The starting design is an antibody Fv against a bacterial HicB-like antitoxin domain. VH lies mainly along the target's strands, and VL covers a helix end and a nearby loop.

Target sequence: MKTINVEIWKSEKFYIAKCLEYSNCFTQGKTIEETIRNIKEVIYLILNIKKPKLNIILKDSLVEAL

Starting design: VH: QVQLVQSGAEVKKPGASVKVSCKASGYTFTNYTDHWVRQAPGQGLEWMGYIVMYIGIIEYNQKFKDRVTMTRDTSTSTVYMELSSLRSEDTAVYYCARSDLGHTFILYWGQGTLVTVSS VL: DVVMTQSPLSLPVTLGQPASISCRSSQSLQYSNGVNFLHWFQQRPGQSPRRLIYKASNRDSGVPDRFSGSGSGTDFTLKISRVEAEDVGVYYCSQELQLPYTFGGGTKVEIK

In silico complex, binder last:
């Protein structure tokens, strides 16, 4: 089973997760834990993978105005 | 239950711009993507792009990239699509369409907004 | 762009008879894990599109079981086992694997 790369960063109020392997694969959450749970659900709905192996890339980002 | 309500029909002259709104109701905090799809009279469906409401990620169909702008207002759960430099071939019904967290694929459709471009 | 080709373009059907609509894509819609990113929509006269089938064969909630989807890769089929009067409309296949997302040209189902 292929490992799915997921980037997570903090916006102003939320953590955002995006899969690198599929363009329409993203979510948000109030905590990193919630965000990981949410992206696993999105991966399941898109790709039919119930227990995905994730490589989590935490990005330390500043919220930029725009 | 998701309901998508779009702004009313518009009549425009060539060269003008139009901004169509789409407001969702019946939602609490969830992740979803809003697509814009148009349909010229008697024709098929053409995907224009999507915007992700709370994340702000946008993807445009390259055909429209120079003329289309999608924005959102998270406080009112409203998305907007603006099409500039209008031509007669832009006459169409413009639909907003949404996936929810449980489905990242297009599922819910607004009622459509007729935009007529005539000289 | 992935080109989606439907056939037939017009499909007159006698009530109670089966109908079959073909959709072919210019590129495989099958992801590496076997999932096909092909969907079917129904548009009744004067209405917004309604999704019937997602990921080739999964029927949406509230869609009658007379509708079924099949196929993989580049060749897909929507079947209506017994056409009813309410099934009149235009049916579209679509792909959501590659940007820009694209739709087939439509198949108009009419009652004879």

Numbering is sequential along each chain, and residues not marked VH or VL are the target's. VH Tyr50, Val52, Ile55 and Ile57 gather around Phe26, while VL Tyr31, Val35 and Phe37 surround Leu47. All structures and effects here come from comparing computed models, with nothing measured. Each mutant is judged against the template, the best design so far.

Tyrosine in place of VH Phe29, with aspartate in place of VL Lys55, is predicted to be damaging. The mutant cannot be placed reliably. VH Phe29 has no lasting target contact, but the lysine hydrogen-bonds to Asn48 and the Leu45 backbone. A short acid probably cannot serve a helix end rich in carbonyl oxygens.

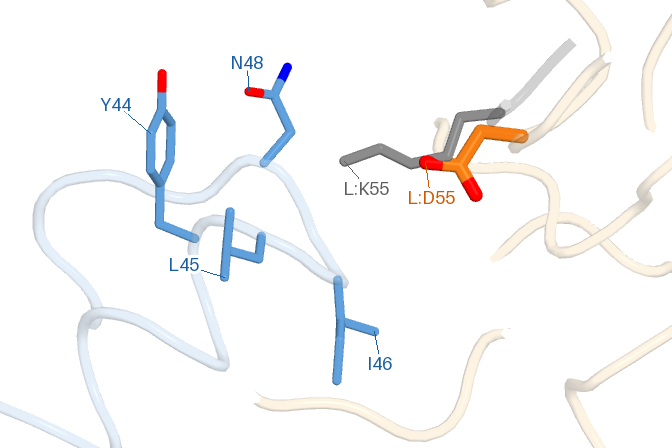
Aspartate in place of VL Lys55 near Leu45, Ile46 and Asn48, with the old side chain gray, the new one orange and the target's residues blue. In every panel, a dashed line is a polar contact in that particular model; the description keeps to bonds found in a majority of the models.

Proline, aspartate and leucine in place of VH Val52, Gly56 and Gly102 are computed to be favorable, and this becomes the template. Proline keeps the Phe26 contact, aspartate finds no steady partner, and leucine only grazes Glu41 and Leu45. New contacts elsewhere, including VH Ile57 against Lys18 and VH Thr104 against Leu45, may explain more.

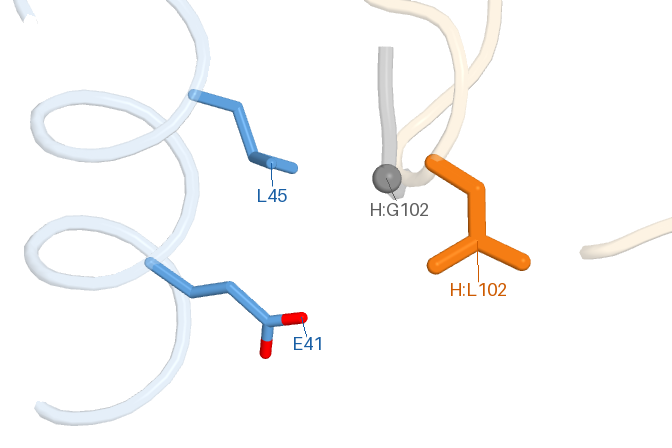
Leucine in place of VH Gly102, beside Glu41 and Leu45.

Phenylalanine, methionine and aspartate in place of VL Tyr31, Phe37 and Glu96 are predicted to stabilize the complex and are carried forward. The new ring adds Glu21 and Tyr22 to its Leu47 contact, methionine keeps Tyr22 but releases Ile46 and Leu47, and aspartate hydrogen-bonds to Tyr22 and Asn24. The binder shifts, VH Asp56 bonds to Ser11 and VH Glu59 forms a salt bridge with Lys18, so the benefit may be spread widely.

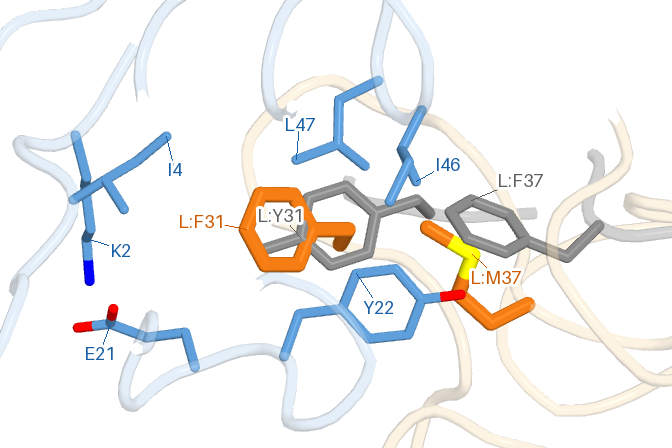
Phenylalanine and methionine in place of VL Tyr31 and Phe37, with Glu21, Tyr22, Ile46 and Leu47.

Restoring valine in place of VH Pro52 and phenylalanine in place of VL Met37 is predicted to be very damaging. Valine still meets Phe26, while phenylalanine trades Tyr22 for Ile46 and Leu47. Losing Tyr22 or proline's rigidity may matter, but the contacts hardly explain so large a drop.

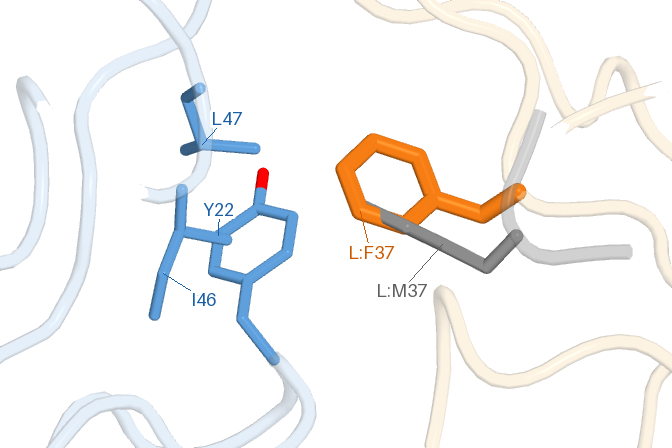
Phenylalanine in place of VL Met37, near Tyr22, Ile46 and Leu47.

Serine, arginine and threonine in place of VH Tyr50, Asp56 and Leu101, plus tryptophan in place of VL Tyr101, are computed to be strongly unfavorable. No dependable binding mode emerges. The original residues bond to Ser23, Ser11 and Asn24 and cover Phe26 and Val42, so several anchors are probably disturbed together.

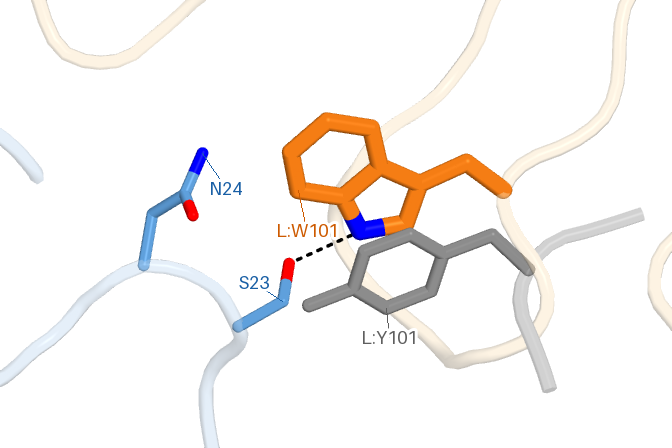
Tryptophan in place of VL Tyr101, beside Ser23 and Asn24.

With isoleucine and tryptophan in place of VH Pro52 and Phe105, and glutamate in place of VL Asp96, the Fv is predicted to bind far more weakly. Its position is uncertain. Each side chain grows, which may crowd Phe26 and the spot where the aspartate bonds to Tyr22 and Asn24.

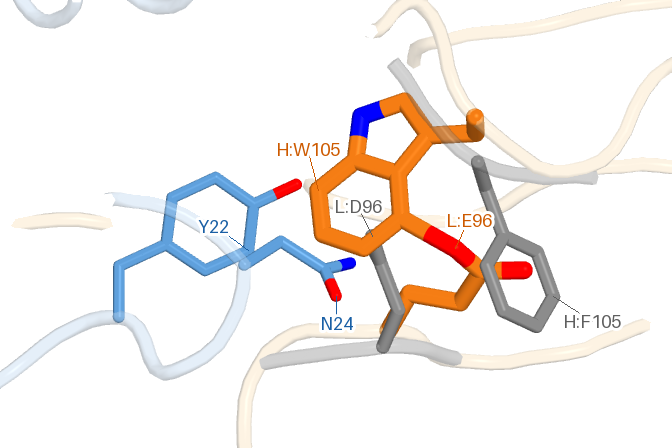
Glutamate in place of VL Asp96 and tryptophan in place of VH Phe105, overlaid on the template's pose near Tyr22 and Asn24.

Leucine in place of VH Thr104 and phenylalanine in place of VL Asp96 are predicted to destabilize the complex greatly. Leucine keeps Ile46 and adds Asn24, but phenylalanine cannot replace the aspartate's hydrogen bonds. The binder moves, and VH Asp56 loses Ser11. The loop around Asn24 seems to need a polar partner.

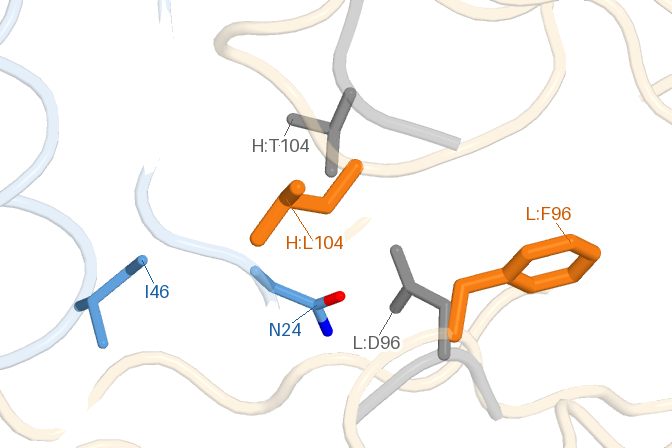
Leucine in place of VH Thr104 and phenylalanine in place of VL Asp96, near Asn24 and Ile46, with the old binder overlaid on the new pose.

Phenylalanine in place of VH Leu101 and leucine in place of VL Val35 are predicted to be advantageous, giving a new template. The ring rests against Leu45 where its predecessor met Val42, and the longer VL side chain turns a glancing contact with Leu47 into a full one. Both plausibly bury more of the hydrophobic helix.

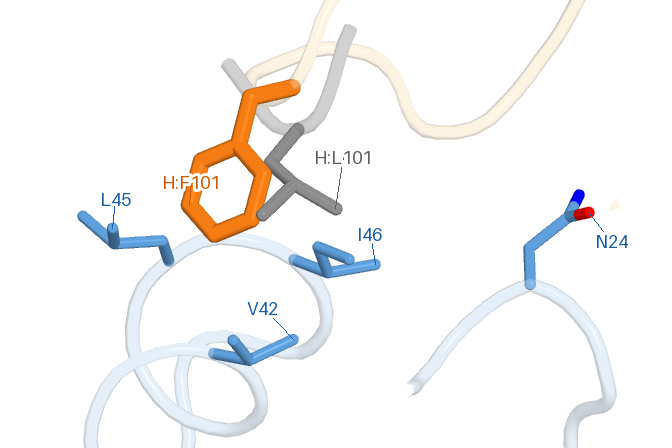
Phenylalanine in place of VH Leu101, with Val42, Leu45 and Ile46.

A mutant with leucine in place of both VH Ile57 and Ile106, and glycine in place of both VH Thr104 and Phe105, is predicted to bind more tightly and becomes the template. VH Leu57 keeps Trp9 and Phe26 but leaves Lys18, and VH Leu106 stays off the target. The glycines only brush the loop, giving up threonine's hold on Tyr22 and Ile46. The freed space may let VL settle: VL Phe31 gains Ile4 and Tyr22, and VL Asp96 exchanges Tyr22 for a backbone bond to Ser23.

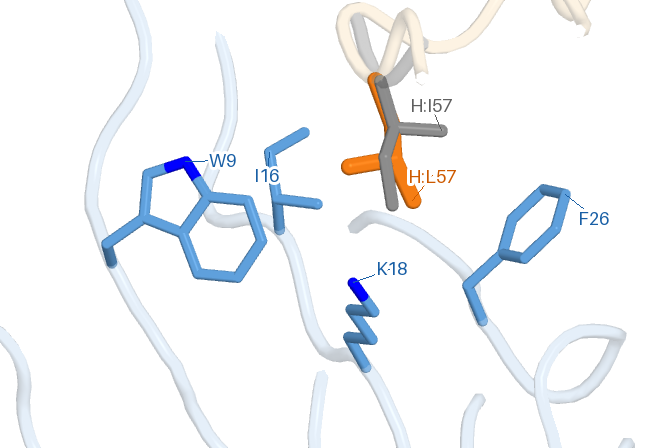
Leucine in place of VH Ile57, with Trp9, Ile16, Lys18 and Phe26.

Leucine and threonine in place of VH Phe101 and Gly104, with glutamate in place of VL Asp96, are computed to be unfavorable. Leucine loses the ring's contacts, which in this template span Val42, Leu45 and Ile46, and threonine merely skims Tyr22. Glutamate keeps Asn24, but both it and VL Leu97 lack the earlier bonds to Ser23. Either the helix or the loop losses could be responsible.

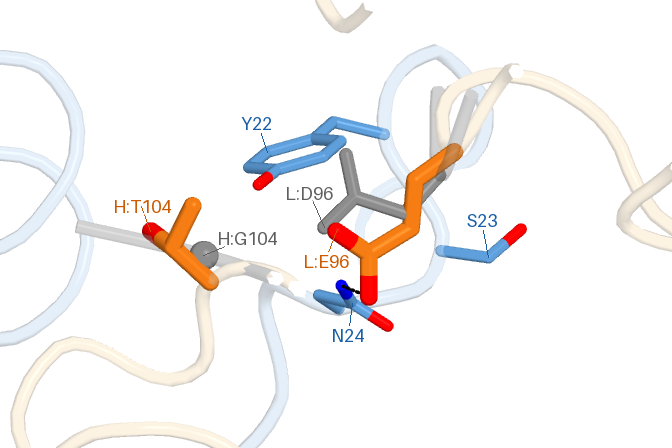
Glutamate in place of VL Asp96 and threonine in place of VH Gly104, near Tyr22, Ser23 and Asn24.

Weaker binding is predicted for arginine in place of VH Tyr54 combined with aspartate and phenylalanine in place of VL Asn33 and Leu99. Arginine preserves the backbone bond to Gln28, and phenylalanine still meets Ser23. Aspartate loses Met1, Ile49 and the bond to the Leu47 backbone, probably because it lacks asparagine's hydrogen-donating amide.

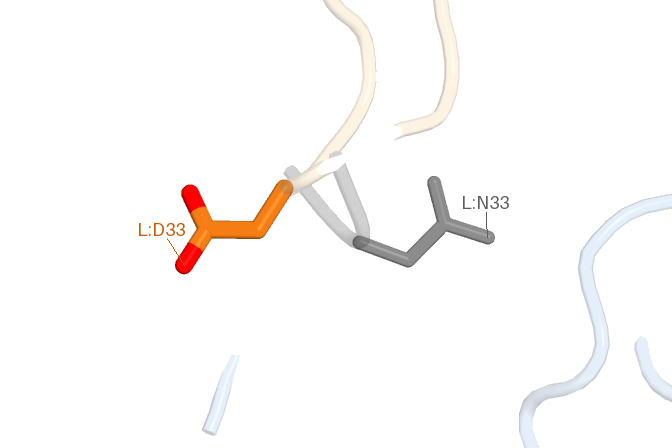
Aspartate in place of VL Asn33, with the old binder overlaid on the new pose and no target residue close enough to draw.

Phenylalanine and asparagine in place of VH Leu57 and Gly104 are predicted to destabilize the complex. The ring adds Ile16 and Lys18, and asparagine leans against Asn24, but VH Phe101 loses Val42. The extra bulk may hold VH slightly off the helix.

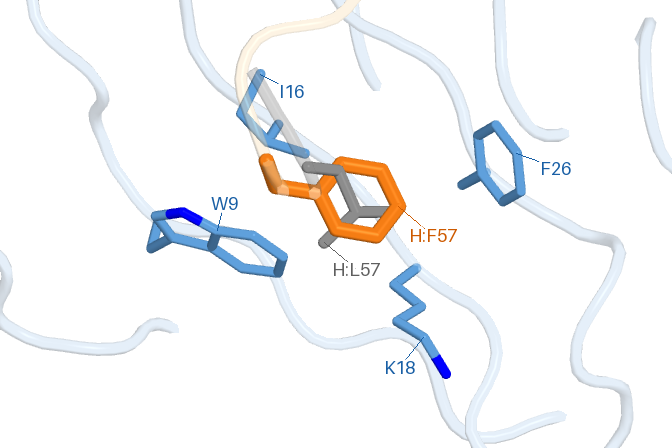
Phenylalanine in place of VH Leu57, with Trp9, Ile16, Lys18 and Phe26.

Alanine, tryptophan and proline in place of VH Pro52, Tyr54 and Leu102, with lysine in place of VL Tyr101, are predicted to be severely damaging. The new proline adds Ile46 to Leu45, and lysine bonds to Ser23 instead of Asn24. Alanine loses Phe26, tryptophan loses the Gln28 bond, and VH Tyr50 releases Ser23 and Phe26, suggesting a loosened grip on the strands.

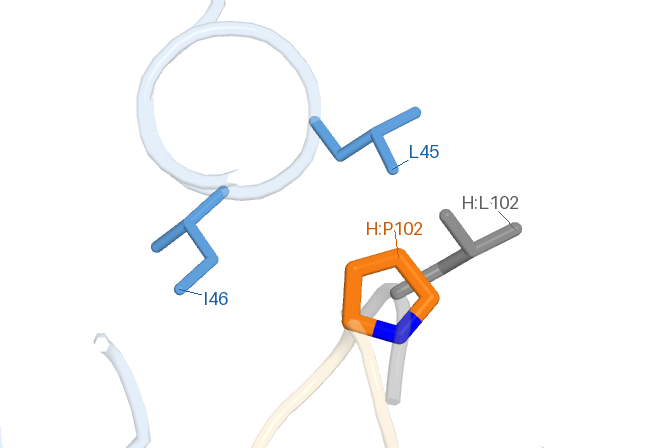
Proline in place of VH Leu102, beside Leu45 and Ile46.

Threonine in place of VH Asp56, together with leucine, arginine and valine in place of VL Phe31, Lys55 and Asp96, is computed to be highly unfavorable. The model yields no trustworthy placement. The changes remove the ring lying against Ile4, Glu21, Tyr22 and Leu47 and alter the partners of Ser11, Asn24 and Ile46, so no single cause stands out.

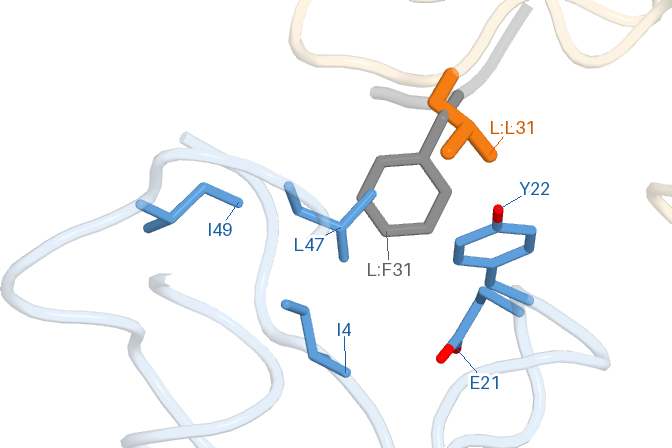
Leucine in place of VL Phe31, overlaid on the template's pose near Ile4, Glu21, Tyr22 and Leu47.

Much weaker binding is predicted with isoleucine and leucine in place of VH Leu57 and Phe101 and glutamate in place of VL Asp96. Isoleucine adds Ile16 and Lys18, but leucine retains only a faint touch on Ile46, and glutamate loses the Ser23 bond. These losses, seen earlier with the same pair, probably outweigh the wider strand contact.

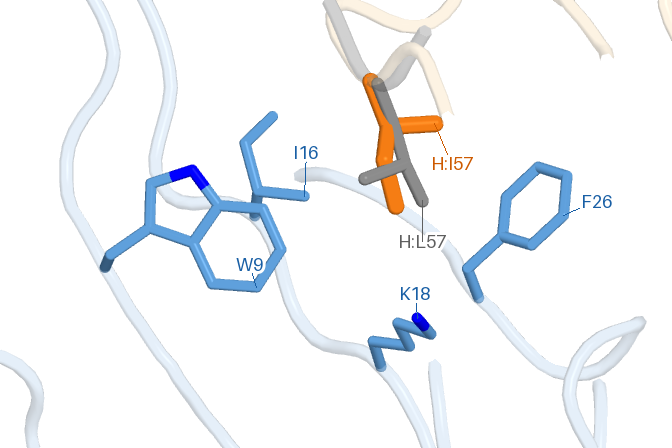
Isoleucine in place of VH Leu57, with Trp9, Ile16, Lys18 and Phe26.

The best design is the template that introduced the glycine pair, predicted to bind far more tightly than the start and with a confidently modelled interface. It carries Pro52, Asp56, Leu57, Phe101, Leu102, Gly104, Gly105 and Leu106 in VH, and Phe31, Leu35, Met37 and Asp96 in VL.

Final design: VH: QVQLVQSGAEVKKPGASVKVSCKASGYTFTNYTDHWVRQAPGQGLEWMGYIPMYIDLIEYNQKFKDRVTMTRDTSTSTVYMELSSLRSEDTAVYYCARSDFLHGGLLYWGQGTLVTVSS VL: DVVMTQSPLSLPVTLGQPASISCRSSQSLQFSNGLNMLHWFQQRPGQSPRRLIYKASNRDSGVPDRFSGSGSGTDFTLKISRVEAEDVGVYYCSQDLQLPYTFGGGTKVEIK

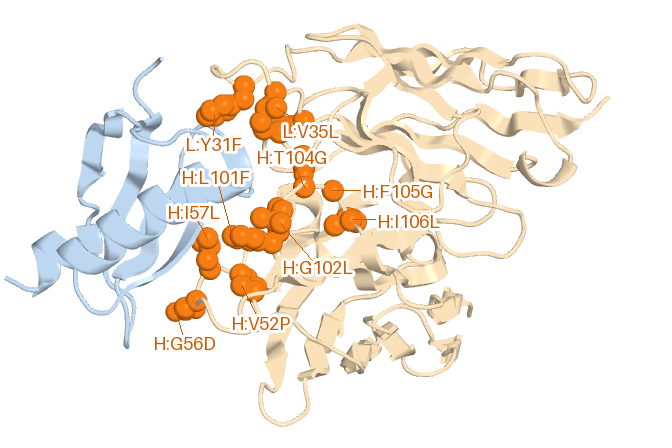
The final complex, with the target pale blue, the binder pale orange and side chains that differ from the start as orange spheres.

Because every change came with others, preferences at single positions are inferences. The predictions favor hydrophobic cover in three places: VH Tyr50, Pro52, Ile55 and Leu57 around Phe26; aromatic VH Phe101 and aliphatic VH Leu102 on the Val42–Ile46 helix face; and VL Phe31, Leu35 and Met37 over Tyr22 and Leu47. They also favor polar partners: short, acidic VL Asp96 and VL Tyr101 for Asn24, the donors VL Asn33 and Lys55 for the helix-end backbone, and the acids VH Asp56 and Glu59 for Ser11 and Lys18.

They disfavor acids facing the helix end, longer or nonpolar replacements for VL Asp96, and replacing VH Pro52. Once the glycine pair is present, they also disfavor adding bulk at VH 104 or giving up the ring at VH 101.